The starting design was an 83-residue helical minibinder that laid its first and third helices against an Hpt domain-containing protein from Pseudomonadota. All structures and binding effects described here were computed, not measured.

Target sequence: MSNWLSTMFQGLFAGKQSRPGKLAMSPSVDAEMREVFLAELTEIVQNVEKALVAWRSDFANPTYTRSLTRAFHTLKGSAPVVGATQLAELGLVAEQTAKRAGRKRNPDLAQIEAIEAAVALLPHWLNAMRNNLPVPEATRSVIAALKRSGG

Starting binder sequence: SSDDEEEDLDLDLLAVAKLVMRFLKKQFGEPPYRSNPEGQALAAELRRIEAADLSARELFEQVIGVFEAFVVLRERVEAEQAQ

The predicted pose of the binder on its target:
Amino acid sequence: MSNWLSTMFQGLFAGKQSRPGKLAMSPSVDAEMREVFLAELTEIVQNVEKALVAWRSDFANPTYTRSLTRAFHTLKGSAPVVGATQLAELGLVAEQTAKRAGRKRNPDLAQIEAIEAAVALLPHWLNAMRNNLPVPEATRSVIAALKRSGG
Amino acid sequence: SSDDEEEDLDLDLLAVAKLVMRFLKKQFGEPPYRSNPEGQALAAELRRIEAADLSARELFEQVIGVFEAFVVLRERVEAEQAQ
Repeated sequence: MSNWLSTMFQGLFAGKQSRPGKLAMSPSVDAEMREVFLAELTEIVQNVEKALVAWRSDFANPTYTRSLTRAFHTLKGSAPVVGATQLAELGLVAEQTAKRAGRKRNPDLAQIEAIEAAVALLPHWLNAMRNNLPVPEATRSVIAALKRSGG
Repeated sequence: SSDDEEEDLDLDLLAVAKLVMRFLKKQFGEPPYRSNPEGQALAAELRRIEAADLSARELFEQVIGVFEAFVVLRERVEAEQAQ
């Protein structure tokens, strides 16, 4: 049974009458949704790697931090759908860090390094999810670095 | 601020809606749903929803409705194919 749809309905429609909470999600639907998410994650990785390279060549250009912010936000919003809650937390804190970095012409080195670590971590998440491996070990330390870079 | 929280919720709803739309487009574009009249009707509804200028909440609600109808259709189709 998929947890993501029930969770989204509970959080989104709390206090509302009737929802389709009795529709059971089959394991095959969950597996197909996971495959769609992995295709999306592949595209997110490509986009953030490209944006990071561009951003390092021109830190003052808001286009690149906006691209990073949008990609991390998509990750934050969609990862819970497939139960990847630590990945969603990574997306949340990386988005917040990219937003703060985008407000400066010269971002702090700590912000740059934390964002680079977040981007470098995403291919490991992709591999782990494809192969049913544990959460990448660096996830907690990268989340902590992102939080520290904001003060 | 409450304004930031409402904007974040709208963006979260859009992210989920887009993922679910991608899932549904894949299902409707492939057998057995591509040639199934009910699958074709749901695909057409999804296209109308995508073309409409809906708020994030309206878009999410409409997309989830199509998803729920797809789940019901899938159960019927799978039961028929198991015969």

On binder helix 1, L19 and F23 sat against a largely nonpolar patch around target M33 and V36, flanked by salt bridges from D12 to target K76 and from R22 to target E43. On helix 3, F60, I64 and F67 met nonpolar residues in the target's N-terminal region. Each mutant was made from, and compared with, the best binder so far, called the reference.

## Mutant 1: E68Q

E68 on binder helix 3 rested against L23 in a target loop. With E68Q, the modelled complex seemed about as tightly bound. Glutamine kept the same contact, suggesting that the negative charge contributed little there. The starting design remained the reference.

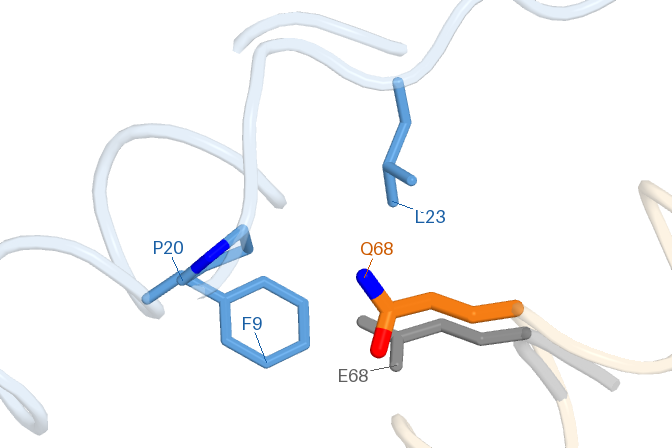
E68Q, with the old side chain in gray, the new one in orange, and target F9, P20 and L23 in blue. Each close-up shows one of several predicted models, with close polar atoms joined by dashes; only those that persist from model to model count as bonds in the text.

## Mutant 2: E68I

The same glutamate, beside target L23, became a branched, nonpolar isoleucine. Per the model, E68I probably impaired recognition of the target. Isoleucine touched target F9 as well as L23, but binder V16 lost target M8, and binder D8 approached the like-charged target E95. Since glutamine was tolerated, the position may have preferred a flexible polar side chain.

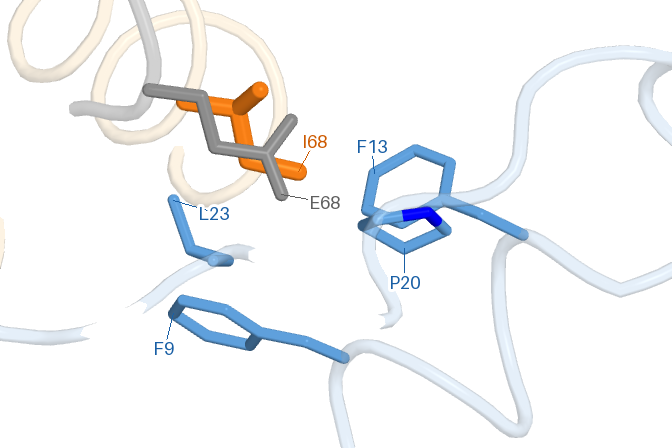
E68I with target F9, F13, P20 and L23.

## Mutant 3: L19E

L19 on binder helix 1 nestled among target M33, V36, F37 and V81. With L19E applied, predicted binding was greatly reduced. The mutant could not be placed reliably on the target, probably because a carboxylate is costly to strip of water and these nonpolar neighbors offered nothing in return.

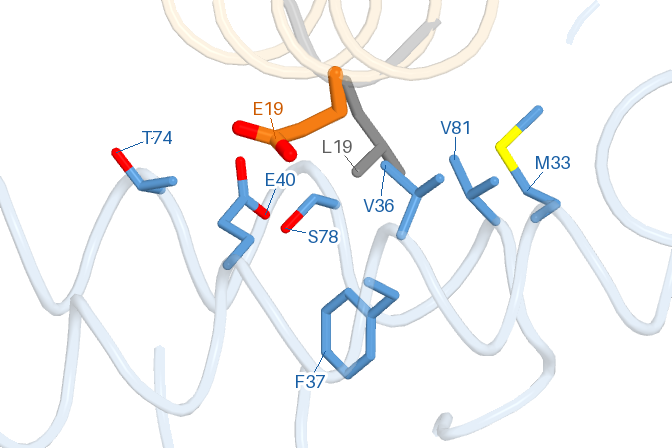
L19E laid onto the reference pose, with target M33, V36, F37 and V81.

## Mutant 4: F67Y

Binder F67, lying against target L5, M25 and V29, gained a hydroxyl group. Against the reference, F67Y was predicted to bind less well. The pose shifted, and tyrosine traded those partners for target F13. Binder V16 moved from target M8 to F9, while binder E61 and I64 lost their contacts. The hydroxyl was presumably a poor match for the ring's original nonpolar site.

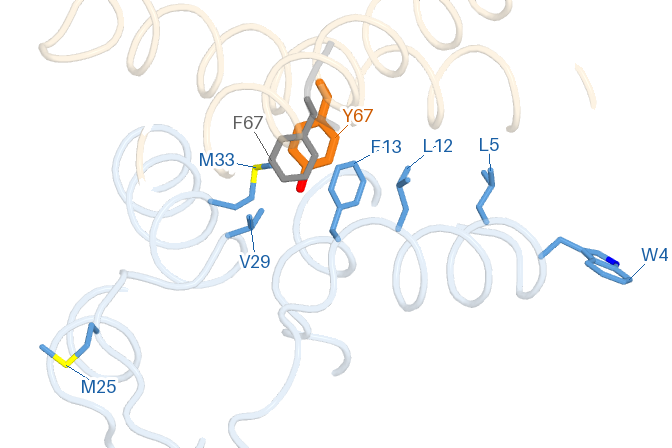
F67Y with target L5, F13, M25 and V29.

## Mutant 5: L19N

Neutral asparagine replaced binder L19 amid target M33, V36, F37 and V81. With L19N, the computed complex seemed far more loosely bound, and no dependable arrangement emerged. Charge alone therefore seemed insufficient to explain the glutamate result, as both mutations also gave up leucine's nonpolar fit.

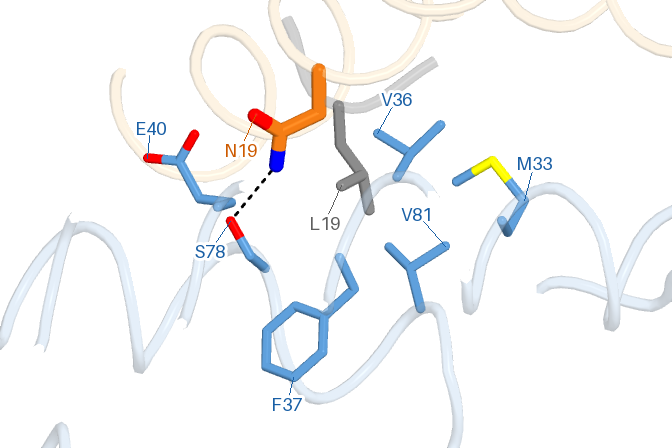
L19N among target M33, V36, F37 and V81.

## Mutant 6: L11Q

L11 on binder helix 1 leaned on target H73. According to the model, L11Q probably left recognition intact. Glutamine still lay against the histidine, although binder E61 lost target F13. This position apparently did not require a nonpolar side chain, but the mutation was not retained.

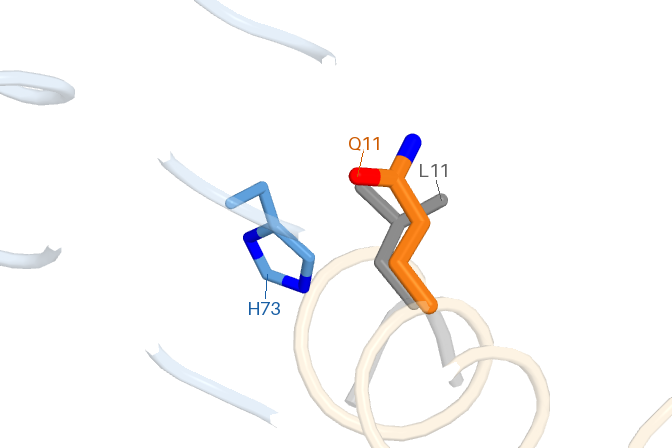
L11Q beside target H73.

## Mutant 7: F23H

The ring of binder F23 covered target E32, M33 and V36. With F23H applied, binding was expected to fall sharply. Histidine hydrogen-bonded to target E32 and kept V36, but lost M33. The pose shifted: binder L19 and R22 reached target E40, while binder L11 and D12 let go of the region around target H73 and K76. The new contacts apparently could not repay these losses.

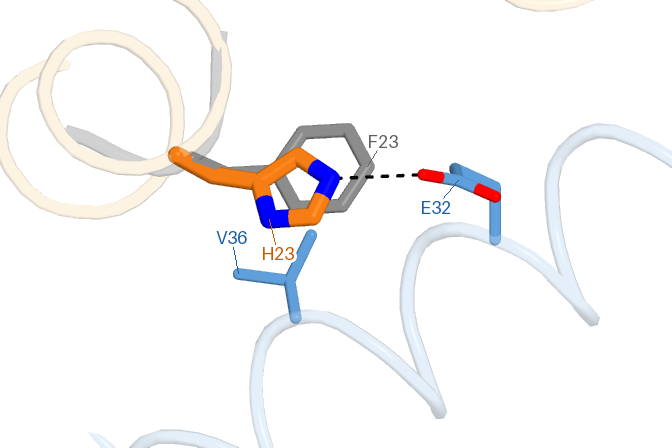
F23H with target E32 and V36, the old binder laid onto the new pose.

## Mutant 8: D12T

D12 on binder helix 1 hydrogen-bonded to target H73 and formed a salt bridge with target K76. Compared with the reference, D12T was predicted to bind better. Threonine hydrogen-bonded to H73 with an added backbone interaction, and binder D8 took over the bridge to K76. This arrangement plausibly outweighed D8's approach to target E95 and the contacts lost by binder A15 and E61. The mutant became the reference.

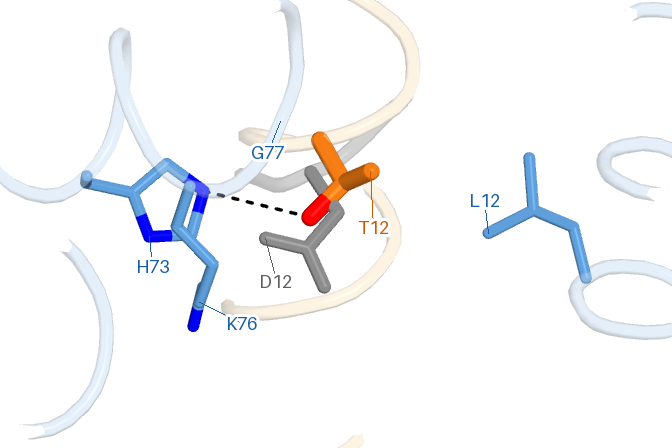
D12T with target L12, H73, K76 and G77.

## Mutant 9: V71Q

V71 on binder helix 3 had no consistent partner on the target. With V71Q, the modelled complex seemed about as tightly bound. Glutamine hydrogen-bonded to the backbone of target A24, and binder A15 regained target G77, but binder R74 lost its hydrogen bond to target S28. These changes may have cancelled, and valine stayed.

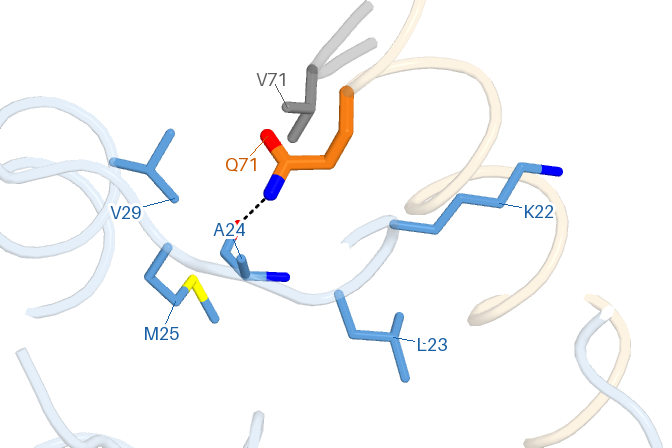
V71Q near target L23, A24 and M25.

## Mutant 10: V16M

V16 on binder helix 1 touched target M8 and V81. Per the model, V16M probably preserved recognition of the target. Methionine kept only V81, and binder E68 lost target L23, while binder A15, V71 and R74 gained contacts. The longer side chain seemed to redistribute packing without improving it, and was not carried forward.

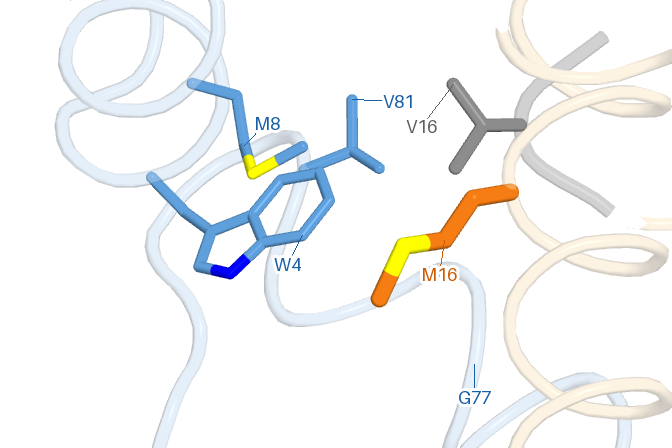
V16M with target W4, M8, G77 and V81.

## Mutant 11: R22M

R22 on binder helix 1 stretched across target V36 and A39 to pair with target E43. Relative to the reference, R22M was computed to bind less well. Methionine retained only V36. It could mimic arginine's nonpolar stem but not its charged tip, so the missing salt bridge was a likely cause.

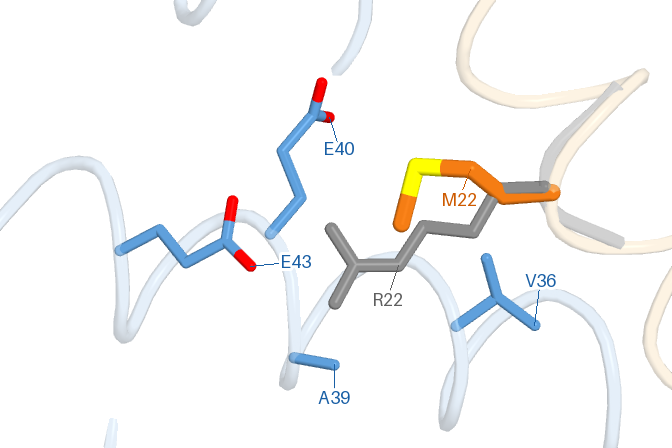
R22M with target V36, A39, E40 and E43.

## Mutant 12: L19V

In the current reference, binder L19 touched target S78 as well as M33, V36, F37 and V81. With L19V, the predicted complex seemed much more loosely bound. Valine lost F37 and only grazed the others, and a new salt bridge from binder K18 to target E40 did not compensate. Nonpolar character was apparently insufficient without leucine's reach.

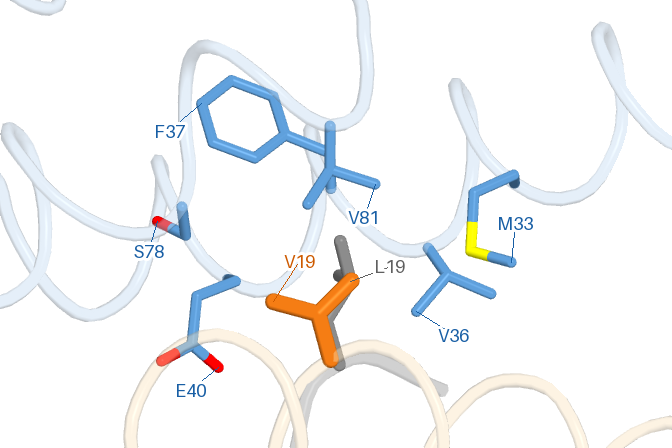
L19V among target M33, V36, F37, S78 and V81.

## Mutant 13: L19M

Methionine, nonpolar but longer and unbranched, replaced binder L19 in the same pocket around target F37. With L19M applied, predicted binding dropped steeply. No trustworthy pose was available to explain the drop through contacts. Together with valine, the result suggested that the pocket selected for leucine's particular shape.

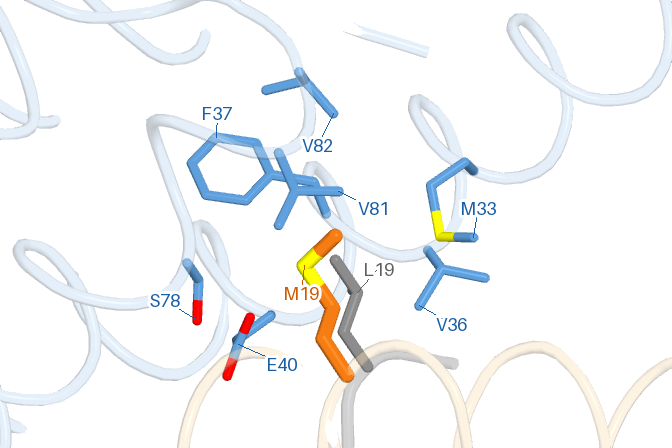
L19M with target M33, V36, F37, V81 and V82.

## Mutant 14: F23K

Binder F23 now lay against target V29, E32, M33 and V36. In the model, F23K probably impaired recognition severely, and the binder's placement became uncertain. Lysine might in principle have paired with target E32, but, as with histidine, polarity seemed a poor substitute for a broad nonpolar ring.

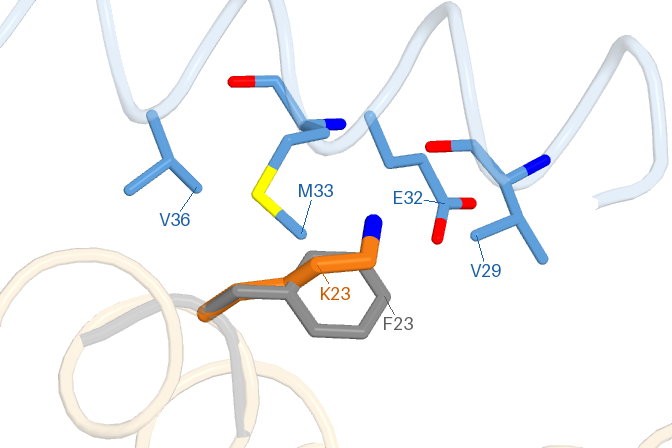
F23K laid onto the reference pose, with target V29, E32, M33 and V36.

## Mutant 15: R74H

R74 on binder helix 3 hydrogen-bonded to target S28 and touched target V29. Set against the reference, R74H was predicted to bind better. Histidine preserved both interactions and added a hydrogen bond to target S26, while binder F67 gained target M33. The compact ring, able to donate and accept hydrogen bonds, probably suited these serines where the target's loop entered a helix. The new reference carried D12T and R74H.

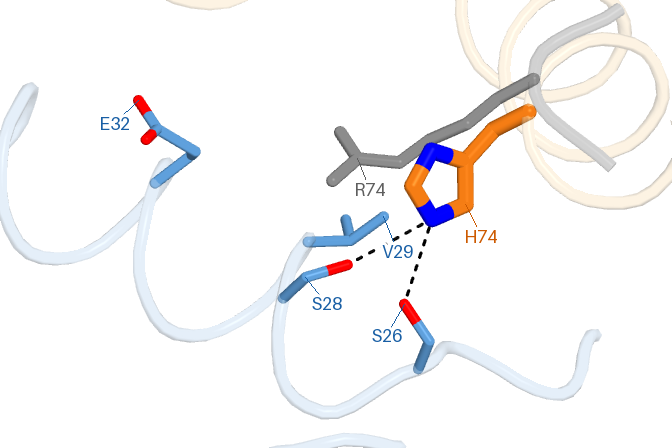
R74H with target S26, S28, V29 and E32.

## Mutant 16: V71Q

In this reference, binder V71 touched target L23. With V71Q, the computed complex again seemed about as tightly bound. This time glutamine lay against target M25, while binder L9 lost target L12 and binder F60 lost target M8 and F9. Position 71 appeared tolerant of glutamine in both backgrounds, and the reference was unchanged.

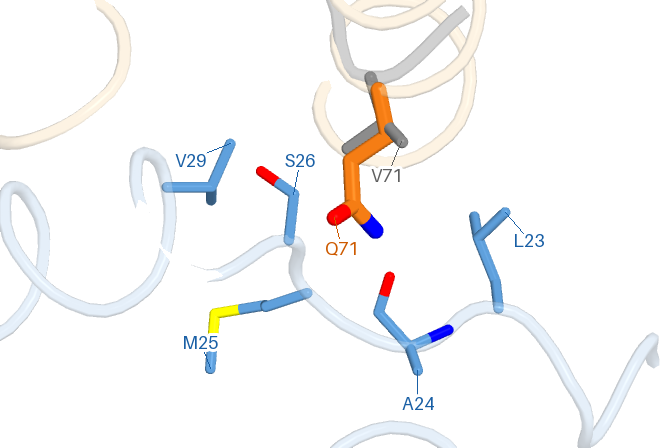
V71Q near target L23, A24, M25 and S26.

## Mutant 17: E68Q

Binder E68 still rested on target L23. Per the model, E68Q probably left recognition intact here too. Glutamine held that contact, although binder V71 lost its own to the same leucine. The charge again seemed dispensable, and glutamate stayed.

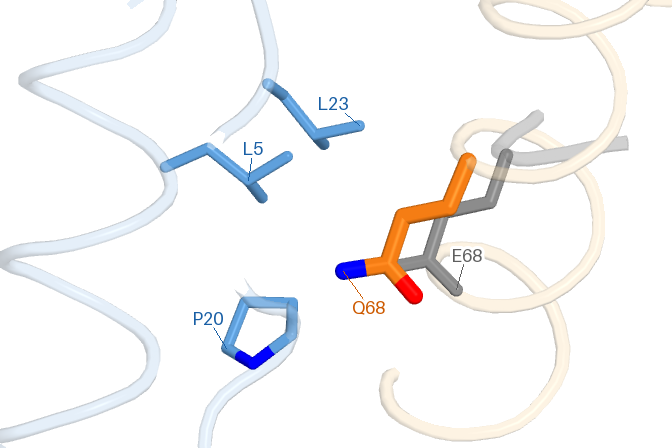
E68Q with target L5, P20 and L23.

## Mutant 18: R22V

Valine replaced binder R22, which spanned target V36, A39 and E43. With R22V applied, binding was expected to weaken. Only the V36 contact survived. Elsewhere, binder F60 gained target L12, but binder L19 lost target S78 and binder F67 lost target L5. As with methionine, the likely cost was giving up a long, positively charged side chain.

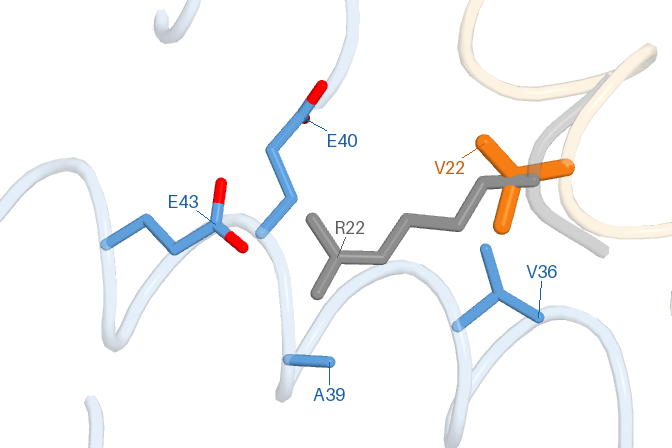
R22V with target V36, A39, E40 and E43.

## Mutant 19: L19P

Proline replaced binder L19, which contacted target M33, V36, F37, S78 and V81. Against the reference, L19P was predicted to bind far worse, and it yielded no reliable bound structure. Proline lacks both leucine's reach and a backbone amide hydrogen, so it probably left the pocket unfilled and may also have distorted helix 1.

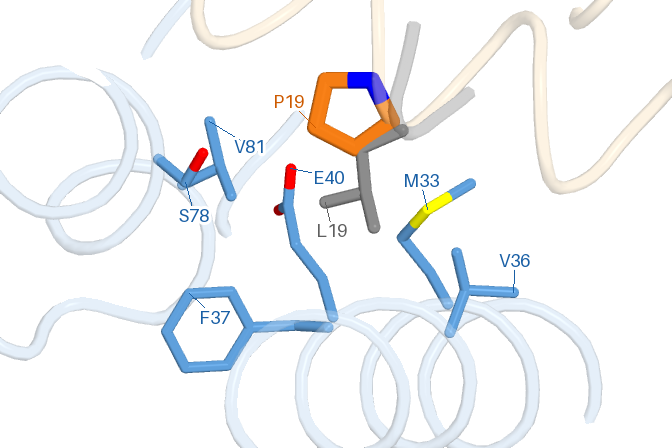
L19P among target M33, V36, F37, S78 and V81.

## The resulting design

The best design carried D12T and R74H and was predicted to bind far better than the start, with a confidently modelled interface.

Final binder sequence: SSDDEEEDLDLTLLAVAKLVMRFLKKQFGEPPYRSNPEGQALAAELRRIEAADLSARELFEQVIGVFEAFVVLHERVEAEQAQ

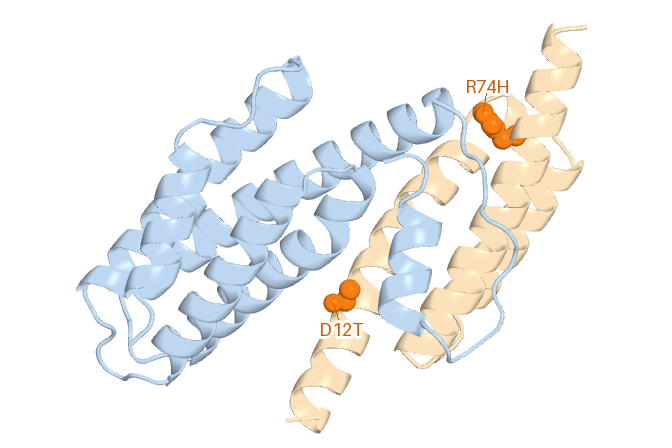
The final complex, with the target in pale blue, the binder in pale orange, and the side chains changed by D12T and R74H as orange spheres.

The predictions favored a closely fitted nonpolar center: leucine at binder position 19 for the pocket around target M33, V36, F37 and V81, phenylalanine at 23 beside it, and phenylalanine at 67 against target L5, M25 and V29. Binder F60 and I64 extended this surface but were never varied.

Around that center, the predictions preferred specific polar partners: threonine at binder position 12 for target H73, with binder D8 pairing with target K76; arginine at 22 for target E43; and histidine at 74 for target S26 and S28. Binder positions 11, 68 and 71 accepted glutamine, and 16 accepted methionine, without predicted gain.

The changes to avoid, by these predictions, were altering the shape or polarity of binder L19, adding polarity at 23 or 67, trading R22 for a nonpolar residue, and placing isoleucine at 68. An added hydrogen bond or salt bridge was not enough to improve predicted binding when the nonpolar center lost its fit.